Interviewer: The target is a Cro/Cl family transcriptional regulator from Acidobacteriota. Its site spans a group of helices and neighbouring strands and loops.

The target sequence is: MAYDPKKLLSTVSRNIVARRKALMWSQQDLADRSKVSRRMIGMIEGGESNVSLATLGHIAAAFNLTFTELVSDGDGDPGRGALPPRGLRLWQGSQAGTRVDLLQSFPASRTVELWRWTIAPGDRYQGEPDLPGYREAVFVIRGELTLELEAGPTVLKAGDSLAFPSDRPYAFTNTGKGALSFILNVVA

The starting binder is: SEFDKKKSRQFYLLKQILRAGQEYLHILRNPKSEEDKERLKKLDKAINSYFSQFVKVSEELEEMSS

Backbone model:
Amino acid sequence: MAYDPKKLLSTVSRNIVARRKALMWSQQDLADRSKVSRRMIGMIEGGESNVSLATLGHIAAAFNLTFTELVSDGDGDPGRGALPPRGLRLWQGSQAGTRVDLLQSFPASRTVELWRWTIAPGDRYQGEPDLPGYREAVFVIRGELTLELEAGPTVLKAGDSLAFPSDRPYAFTNTGKGALSFILNVVA
Amino acid sequence: SEFDKKKSRQFYLLKQILRAGQEYLHILRNPKSEEDKERLKKLDKAINSYFSQFVKVSEELEEMSS
Repeated sequence: MAYDPKKLLSTVSRNIVARRKALMWSQQDLADRSKVSRRMIGMIEGGESNVSLATLGHIAAAFNLTFTELVSDGDGDPGRGALPPRGLRLWQGSQAGTRVDLLQSFPASRTVELWRWTIAPGDRYQGEPDLPGYREAVFVIRGELTLELEAGPTVLKAGDSLAFPSDRPYAFTNTGKGALSFILNVVA
Repeated sequence: SEFDKKKSRQFYLLKQILRAGQEYLHILRNPKSEEDKERLKKLDKAINSYFSQFVKVSEELEEMSS
């Protein structure tokens, strides 16, 4: 899963090898285009280097990839260039029915992100505050969401939506009897 | 629970790594001012810190699961 540090590093290595080979580039070709030494390319592809952000940035630029695409463990065809249509599973909660997928991410003032959340009955996610200026909007697909905000709880049912500042404490609770599914839009 | 808090922390850290990386690449691809160069340095430092914390909390979660 994408949240495992070992899997993240191996994912970067695998993505680089796959993209380079899809372009029919040698390691030297990638080195020339990215301005990263061939030796460093070899170490990164082997999964053995502490890779700096600058190095990853140069490699992503050479491949014309976003940073998310470079570090994502997607099942998509390397030639497609975008996130998988079903999204990328980034987090699994303690209960099997609680999970979060990243559906879309792209630049705006800072960012726009689209997530699909699924929460098991009775389960609760306590959110840590986002950075200043972040806001979130929820649209409930199925089930009952109790959204805990500083002003107090609000209950949302299928078809309901609400936007709120997420740079302060908030929590999501499934107060229904079945699975809860909602879309979460993050804007900053 | 303590396990649930750490799981939530792990997800928060992952989100910060991805957001900082995306901003870094955005700045890197567009021509730079001196303010942009300082921002790149701050982002690099932040990602290293977030990743270090992410590794630590992930190891703690694995120990709690064994």

How do they meet?

Designer: The binder's first helix runs across the site, while its second rests against the target's helices. Every structure and effect described here is computed, not measured.

Interviewer: The first candidate combines L14K, K15R and R29H in the first helix. What happens?

Designer: Leu14 touches target Tyr3 and Leu90, Lys15 touches target Trp115, and Arg29 hydrogen-bonds to the target backbone at Ala60 and Leu65. The combination is predicted to impair binding and yields no reliable pose. Burying a charge at position 14 may contribute, but no substitution is isolated.

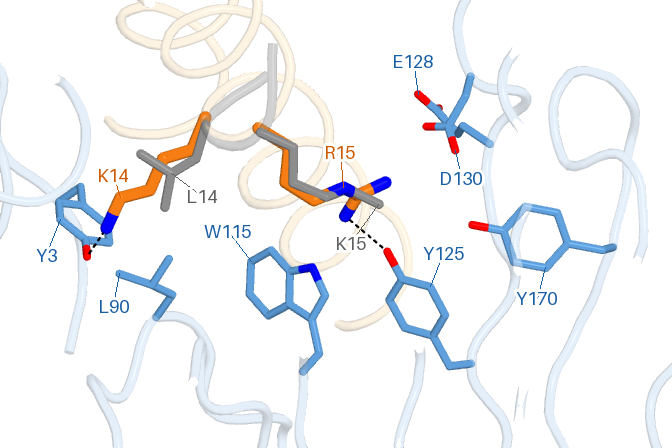
K15R and L14K near target Tyr3, Leu90 and Trp115, with old side chains gray, new ones orange and target residues blue. Here and below, any dashes link polar atoms that lie close in one sampled model; only those that persist from model to model count as bonds in the text.

Interviewer: What about D4S?

Designer: Binder Asp4 hydrogen-bonds to Ser94 in a target loop. Predicted binding is about the same. Serine only grazes Ser94, suggesting that bond matters little.

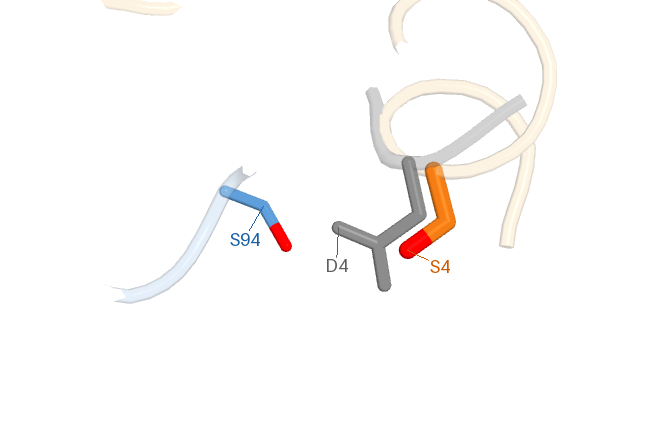
D4S beside target Ser94.

Interviewer: And L14I?

Designer: Leu14 lies against target Tyr3 and Leu90. Its isomer leaves predicted binding essentially unchanged. Isoleucine keeps only Tyr3, while binder Tyr24 gains a hydrogen bond to target His58, perhaps compensating.

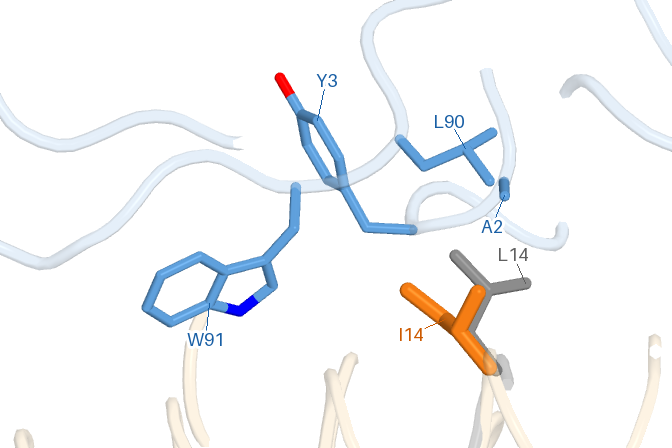
L14I near target Tyr3 and Leu90.

Interviewer: How do K7L, F11Q and L25M fare together?

Designer: Lys7 holds target Trp91 and Gln92, Phe11 sits among aromatic residues on the target's strands, and Leu25 meets target Gly57, Ala60, Thr66 and Phe67. This candidate is predicted to impair binding. Its placement is uncertain, so contacts cannot assign blame.

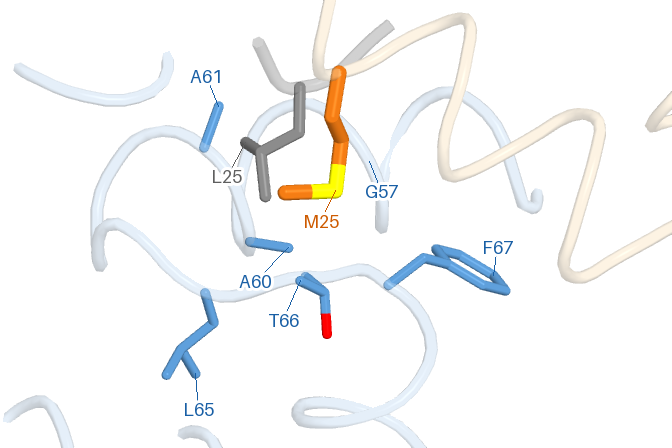
L25M near target Gly57, Ala60 and Phe67.

Interviewer: What does L18F do?

Designer: Leu18, midway along the first helix, brushes target Phe67, Val71 and Leu90. Binding is expected to stay much the same. The ring only skims target Phe67 and Thr68, apparently adding bulk without useful packing.

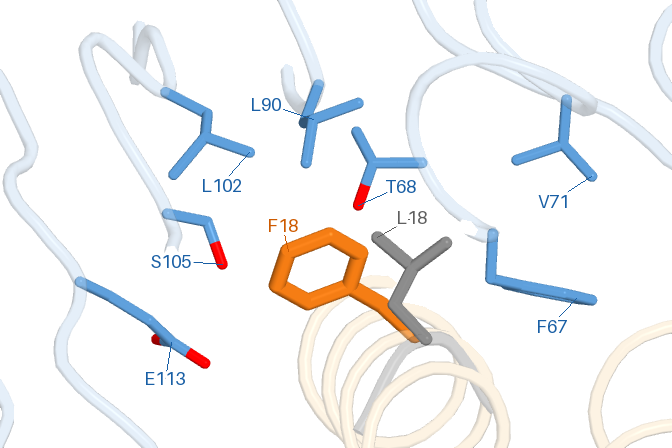
L18F near target Phe67, Thr68, Val71 and Leu90.

Interviewer: And F11G?

Designer: Phe11 nestles among target Trp91, Val100, Trp115, Trp117 and Tyr125. Glycine is predicted to impair binding, and no dependable pose emerges. It probably leaves that hydrophobic pocket empty and may loosen the helix.

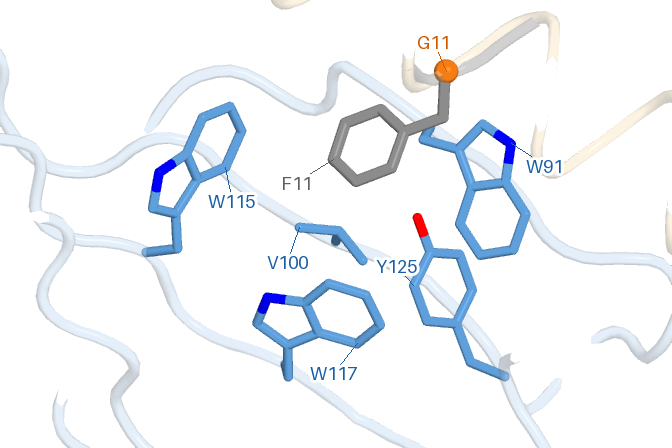
F11G laid onto the earlier design's pose, among target Trp91, Trp115 and Trp117.

Interviewer: What about F11Y?

Designer: This adds a hydroxyl to the ring in that same pocket. It too is predicted to impair binding, with no trustworthy placement. The pocket may lack room or a partner for a polar group. The starting design remains the running best.

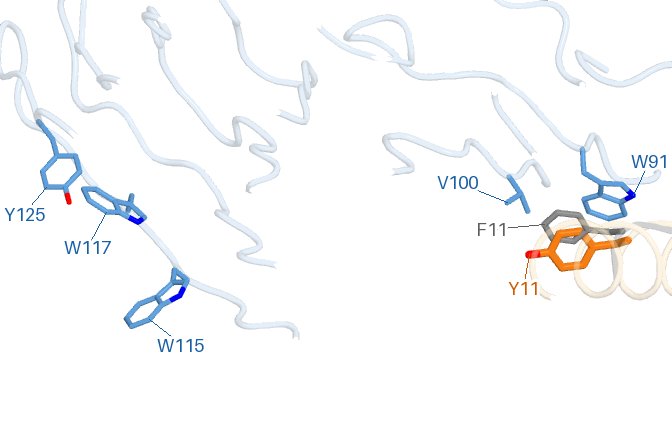
F11Y among target Trp91, Val100, Trp115, Trp117 and Tyr125.

Interviewer: How does L25V fare?

Designer: Leu25 rests on target Gly57, Ala60, Thr66 and Phe67. Valine is predicted to improve binding, giving a new running best. It touches target Gly57, Ala61 and Phe67, while binder Leu28 reaches Ala61 and binder Arg29 trades its bond to target Leu65 for one to Asn64. A shorter nonpolar side chain may let the helix settle better against these small residues.

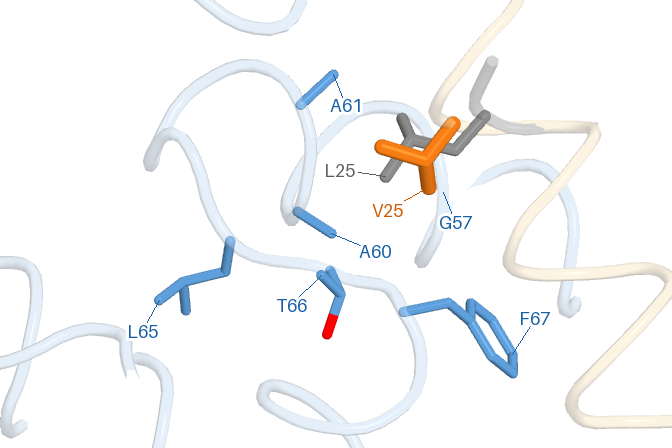
L25V against target Gly57, Ala61 and Phe67.

Interviewer: And Q22N on that background?

Designer: Gln22 here hydrogen-bonds to target Ser105, Thr111 and the Phe106 backbone. Shortening it is predicted to improve binding, and the substitution is carried forward. Asn22 bonds instead to the target backbone at Phe67 and Thr68, and to the Thr68 and Glu113 side chains. The shorter amide seems well placed for these partners, although contacts also shift elsewhere.

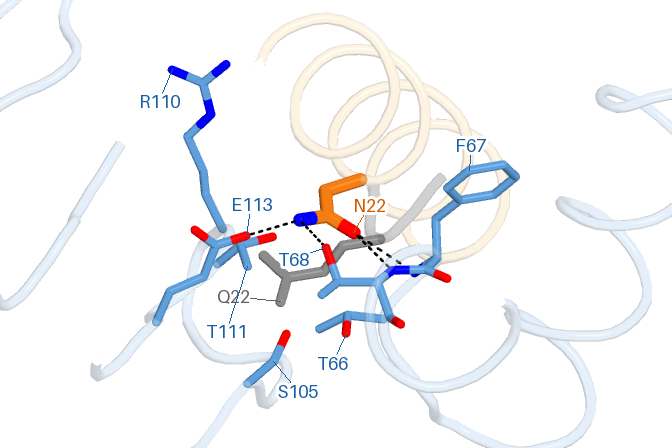
Q22N near target Phe67, Thr68, Thr111 and Glu113.

Interviewer: What does F51M do in the second helix?

Designer: Phe51 covers target Pro5, Leu8 and Leu53. Methionine is predicted to impair binding. It makes no lasting target contact, suggesting that a flexible chain cannot replace a broad ring on this hydrophobic patch.

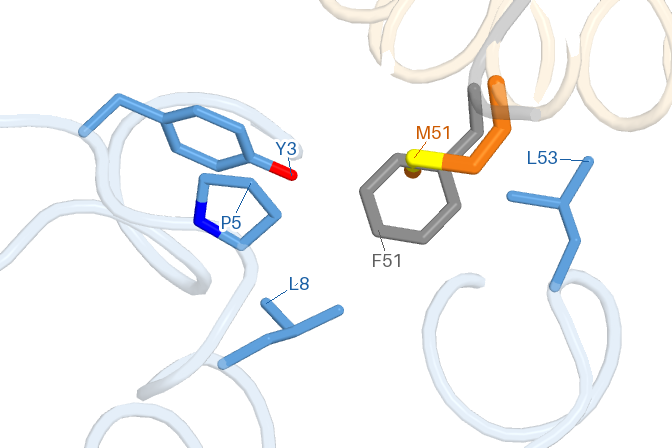
F51M near target Pro5, Leu8 and Leu53.

Interviewer: And N22D?

Designer: Asn22 bonds to target Phe67, Thr68 and Glu113. The acid is predicted to impair binding. Aspartate keeps the bonds to Phe67 and Thr68 but loses Glu113, plausibly because it lacks the amide's hydrogen-bond donor and repels the glutamate.

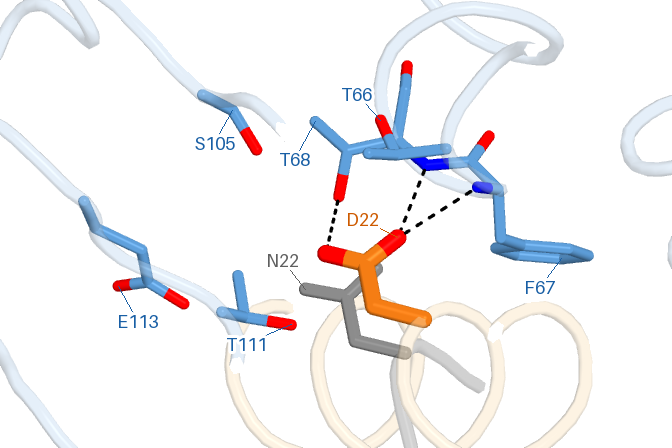
N22D near target Phe67, Thr68 and Glu113.

Interviewer: What about V25N?

Designer: Val25 now contacts target Gly57, Ala60, Ala61 and Phe67. Asparagine is predicted to impair binding severely, leaving no credible pose. Small size seems insufficient: an amide would shed water here with little hydrogen bonding in return.

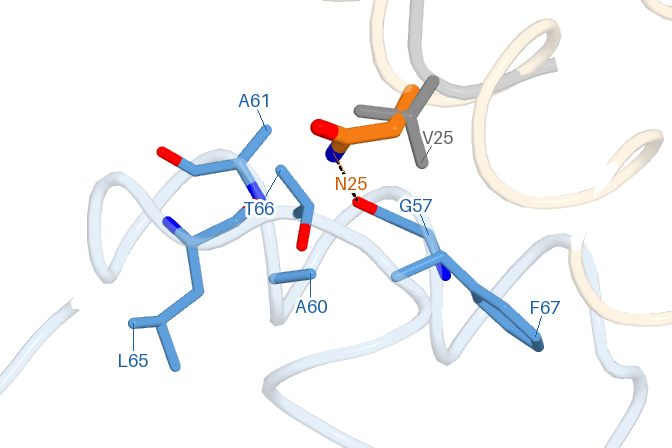
V25N near target Gly57, Ala60, Ala61 and Phe67.

Interviewer: How does the candidate with K5E, A20L and F51W fare?

Designer: Binder Lys5 and Ala20 have no persistent target contacts, while Phe51 covers target Pro5, Leu8 and Leu53. Together the substitutions are predicted to improve binding greatly, and all enter the running best. Trp51 keeps those partners and adds target Leu9, Leu20 reaches Leu131 in a target loop, and Glu5 stays unengaged. Broader hydrophobic packing is a likely reason, but no substitution can be credited alone.

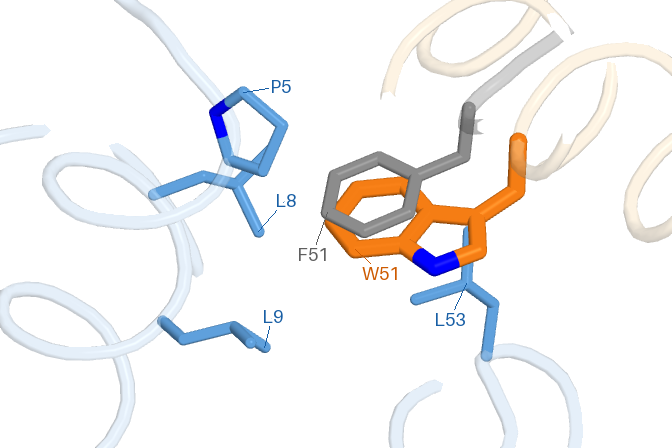
F51W against target Pro5, Leu8, Leu9 and Leu53.

Interviewer: And K7E, R19I and L20Y together?

Designer: Lys7 lies along target Trp91 to Ser94, Arg19 forms salt bridges with target Glu113 and Asp130, and Leu20 touches target Leu131. The set is predicted to impair binding. Glu7 bonds to Trp91 and Ser94 but loses the packing, Ile19 meets target Tyr134 and Val186, and Tyr20 contacts Leu131 and Tyr134. Losing the salt bridges may outweigh these gains, though the effects cannot be separated.

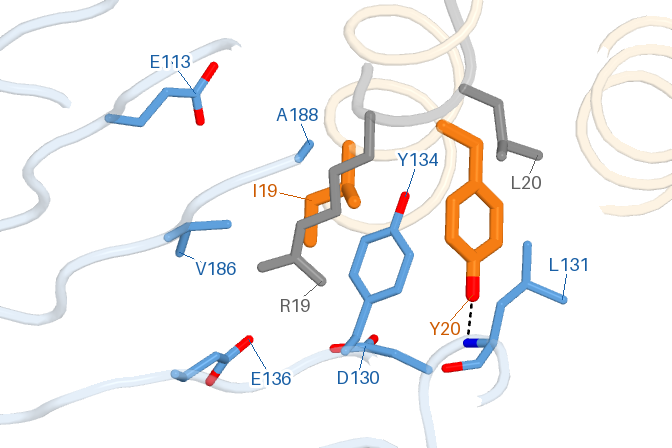
R19I and L20Y near target Glu113, Asp130, Leu131 and Tyr134.

Interviewer: What does R9M do?

Designer: Binder Arg9 leans on target Glu128 and forms a salt bridge with it. Predicted binding hardly changes, so arginine stays. Methionine preserves the packing, suggesting this charge pair is dispensable.

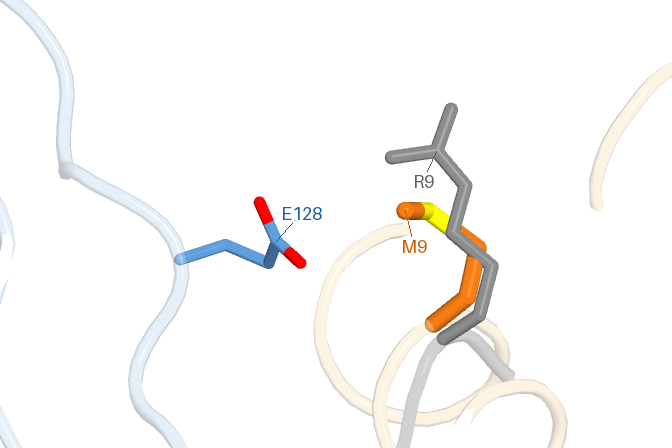
R9M beside target Glu128.

Interviewer: What about D4A, D44N and F54E?

Designer: Binder Asp4 bonds to target Ser94. In the second helix, Asp44 grazes target Ala54, and Phe54 rests on target Asp4 and Pro5. This candidate is predicted to impair binding sharply. Ala4 loses the bond, Asn44 remains marginal, and although Glu54 still touches Pro5, binder Trp51 and Val55 lose it. A charge beside the hydrophobic patch may unsettle it, but F54E is not isolated.

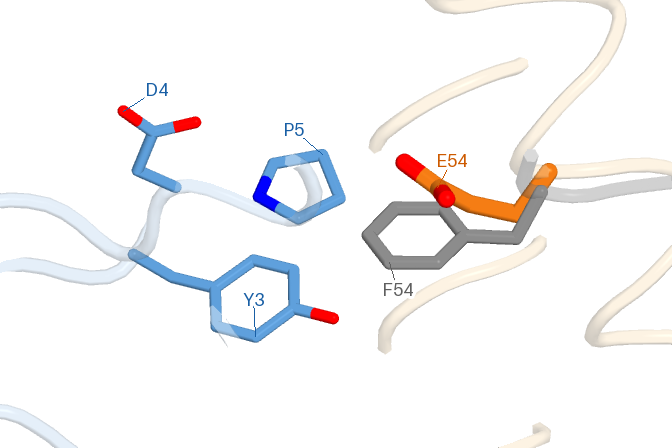
F54E near target Tyr3, Asp4 and Pro5.

Interviewer: Which design is best overall?

Designer: The one carrying K5E, A20L, Q22N, L25V and F51W, which together are predicted to improve binding greatly over the start.

Its sequence is: SEFDEKKSRQFYLLKQILRLGNEYVHILRNPKSEEDKERLKKLDKAINSYWSQFVKVSEELEEMSS

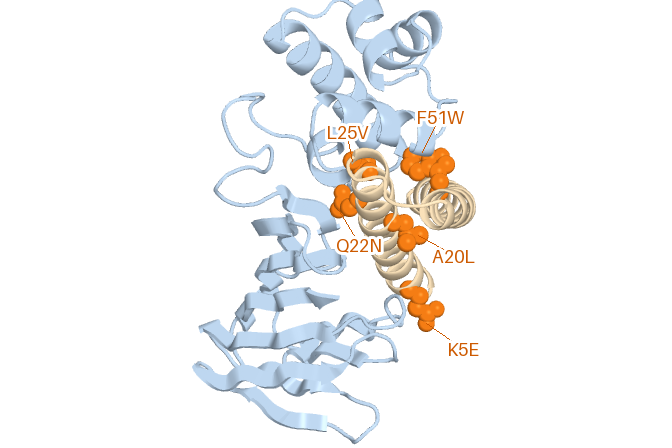
The final complex, with the target pale blue, the binder pale orange and side chains that differ from the start as orange spheres.

Interviewer: So what does this target want from a binder?

Designer: On the first helix, the predictions favor phenylalanine at position 11 for the aromatic pocket, a short neutral amide at 22 beside target Thr68 and Glu113, and a compact nonpolar residue at 25. On the second, they favor a broad aromatic ring at 51. Less certainly, because the evidence comes from combined substitutions, they favor Arg19 facing the target's acidic residues, along with hydrophobic Leu20 and Phe54.

Binder positions 4, 9, 14 and 18 tolerate the single substitutions tried. The predictions argue against removing or hydroxylating the ring at 11, and against aspartate at 22, asparagine at 25 or methionine at 51.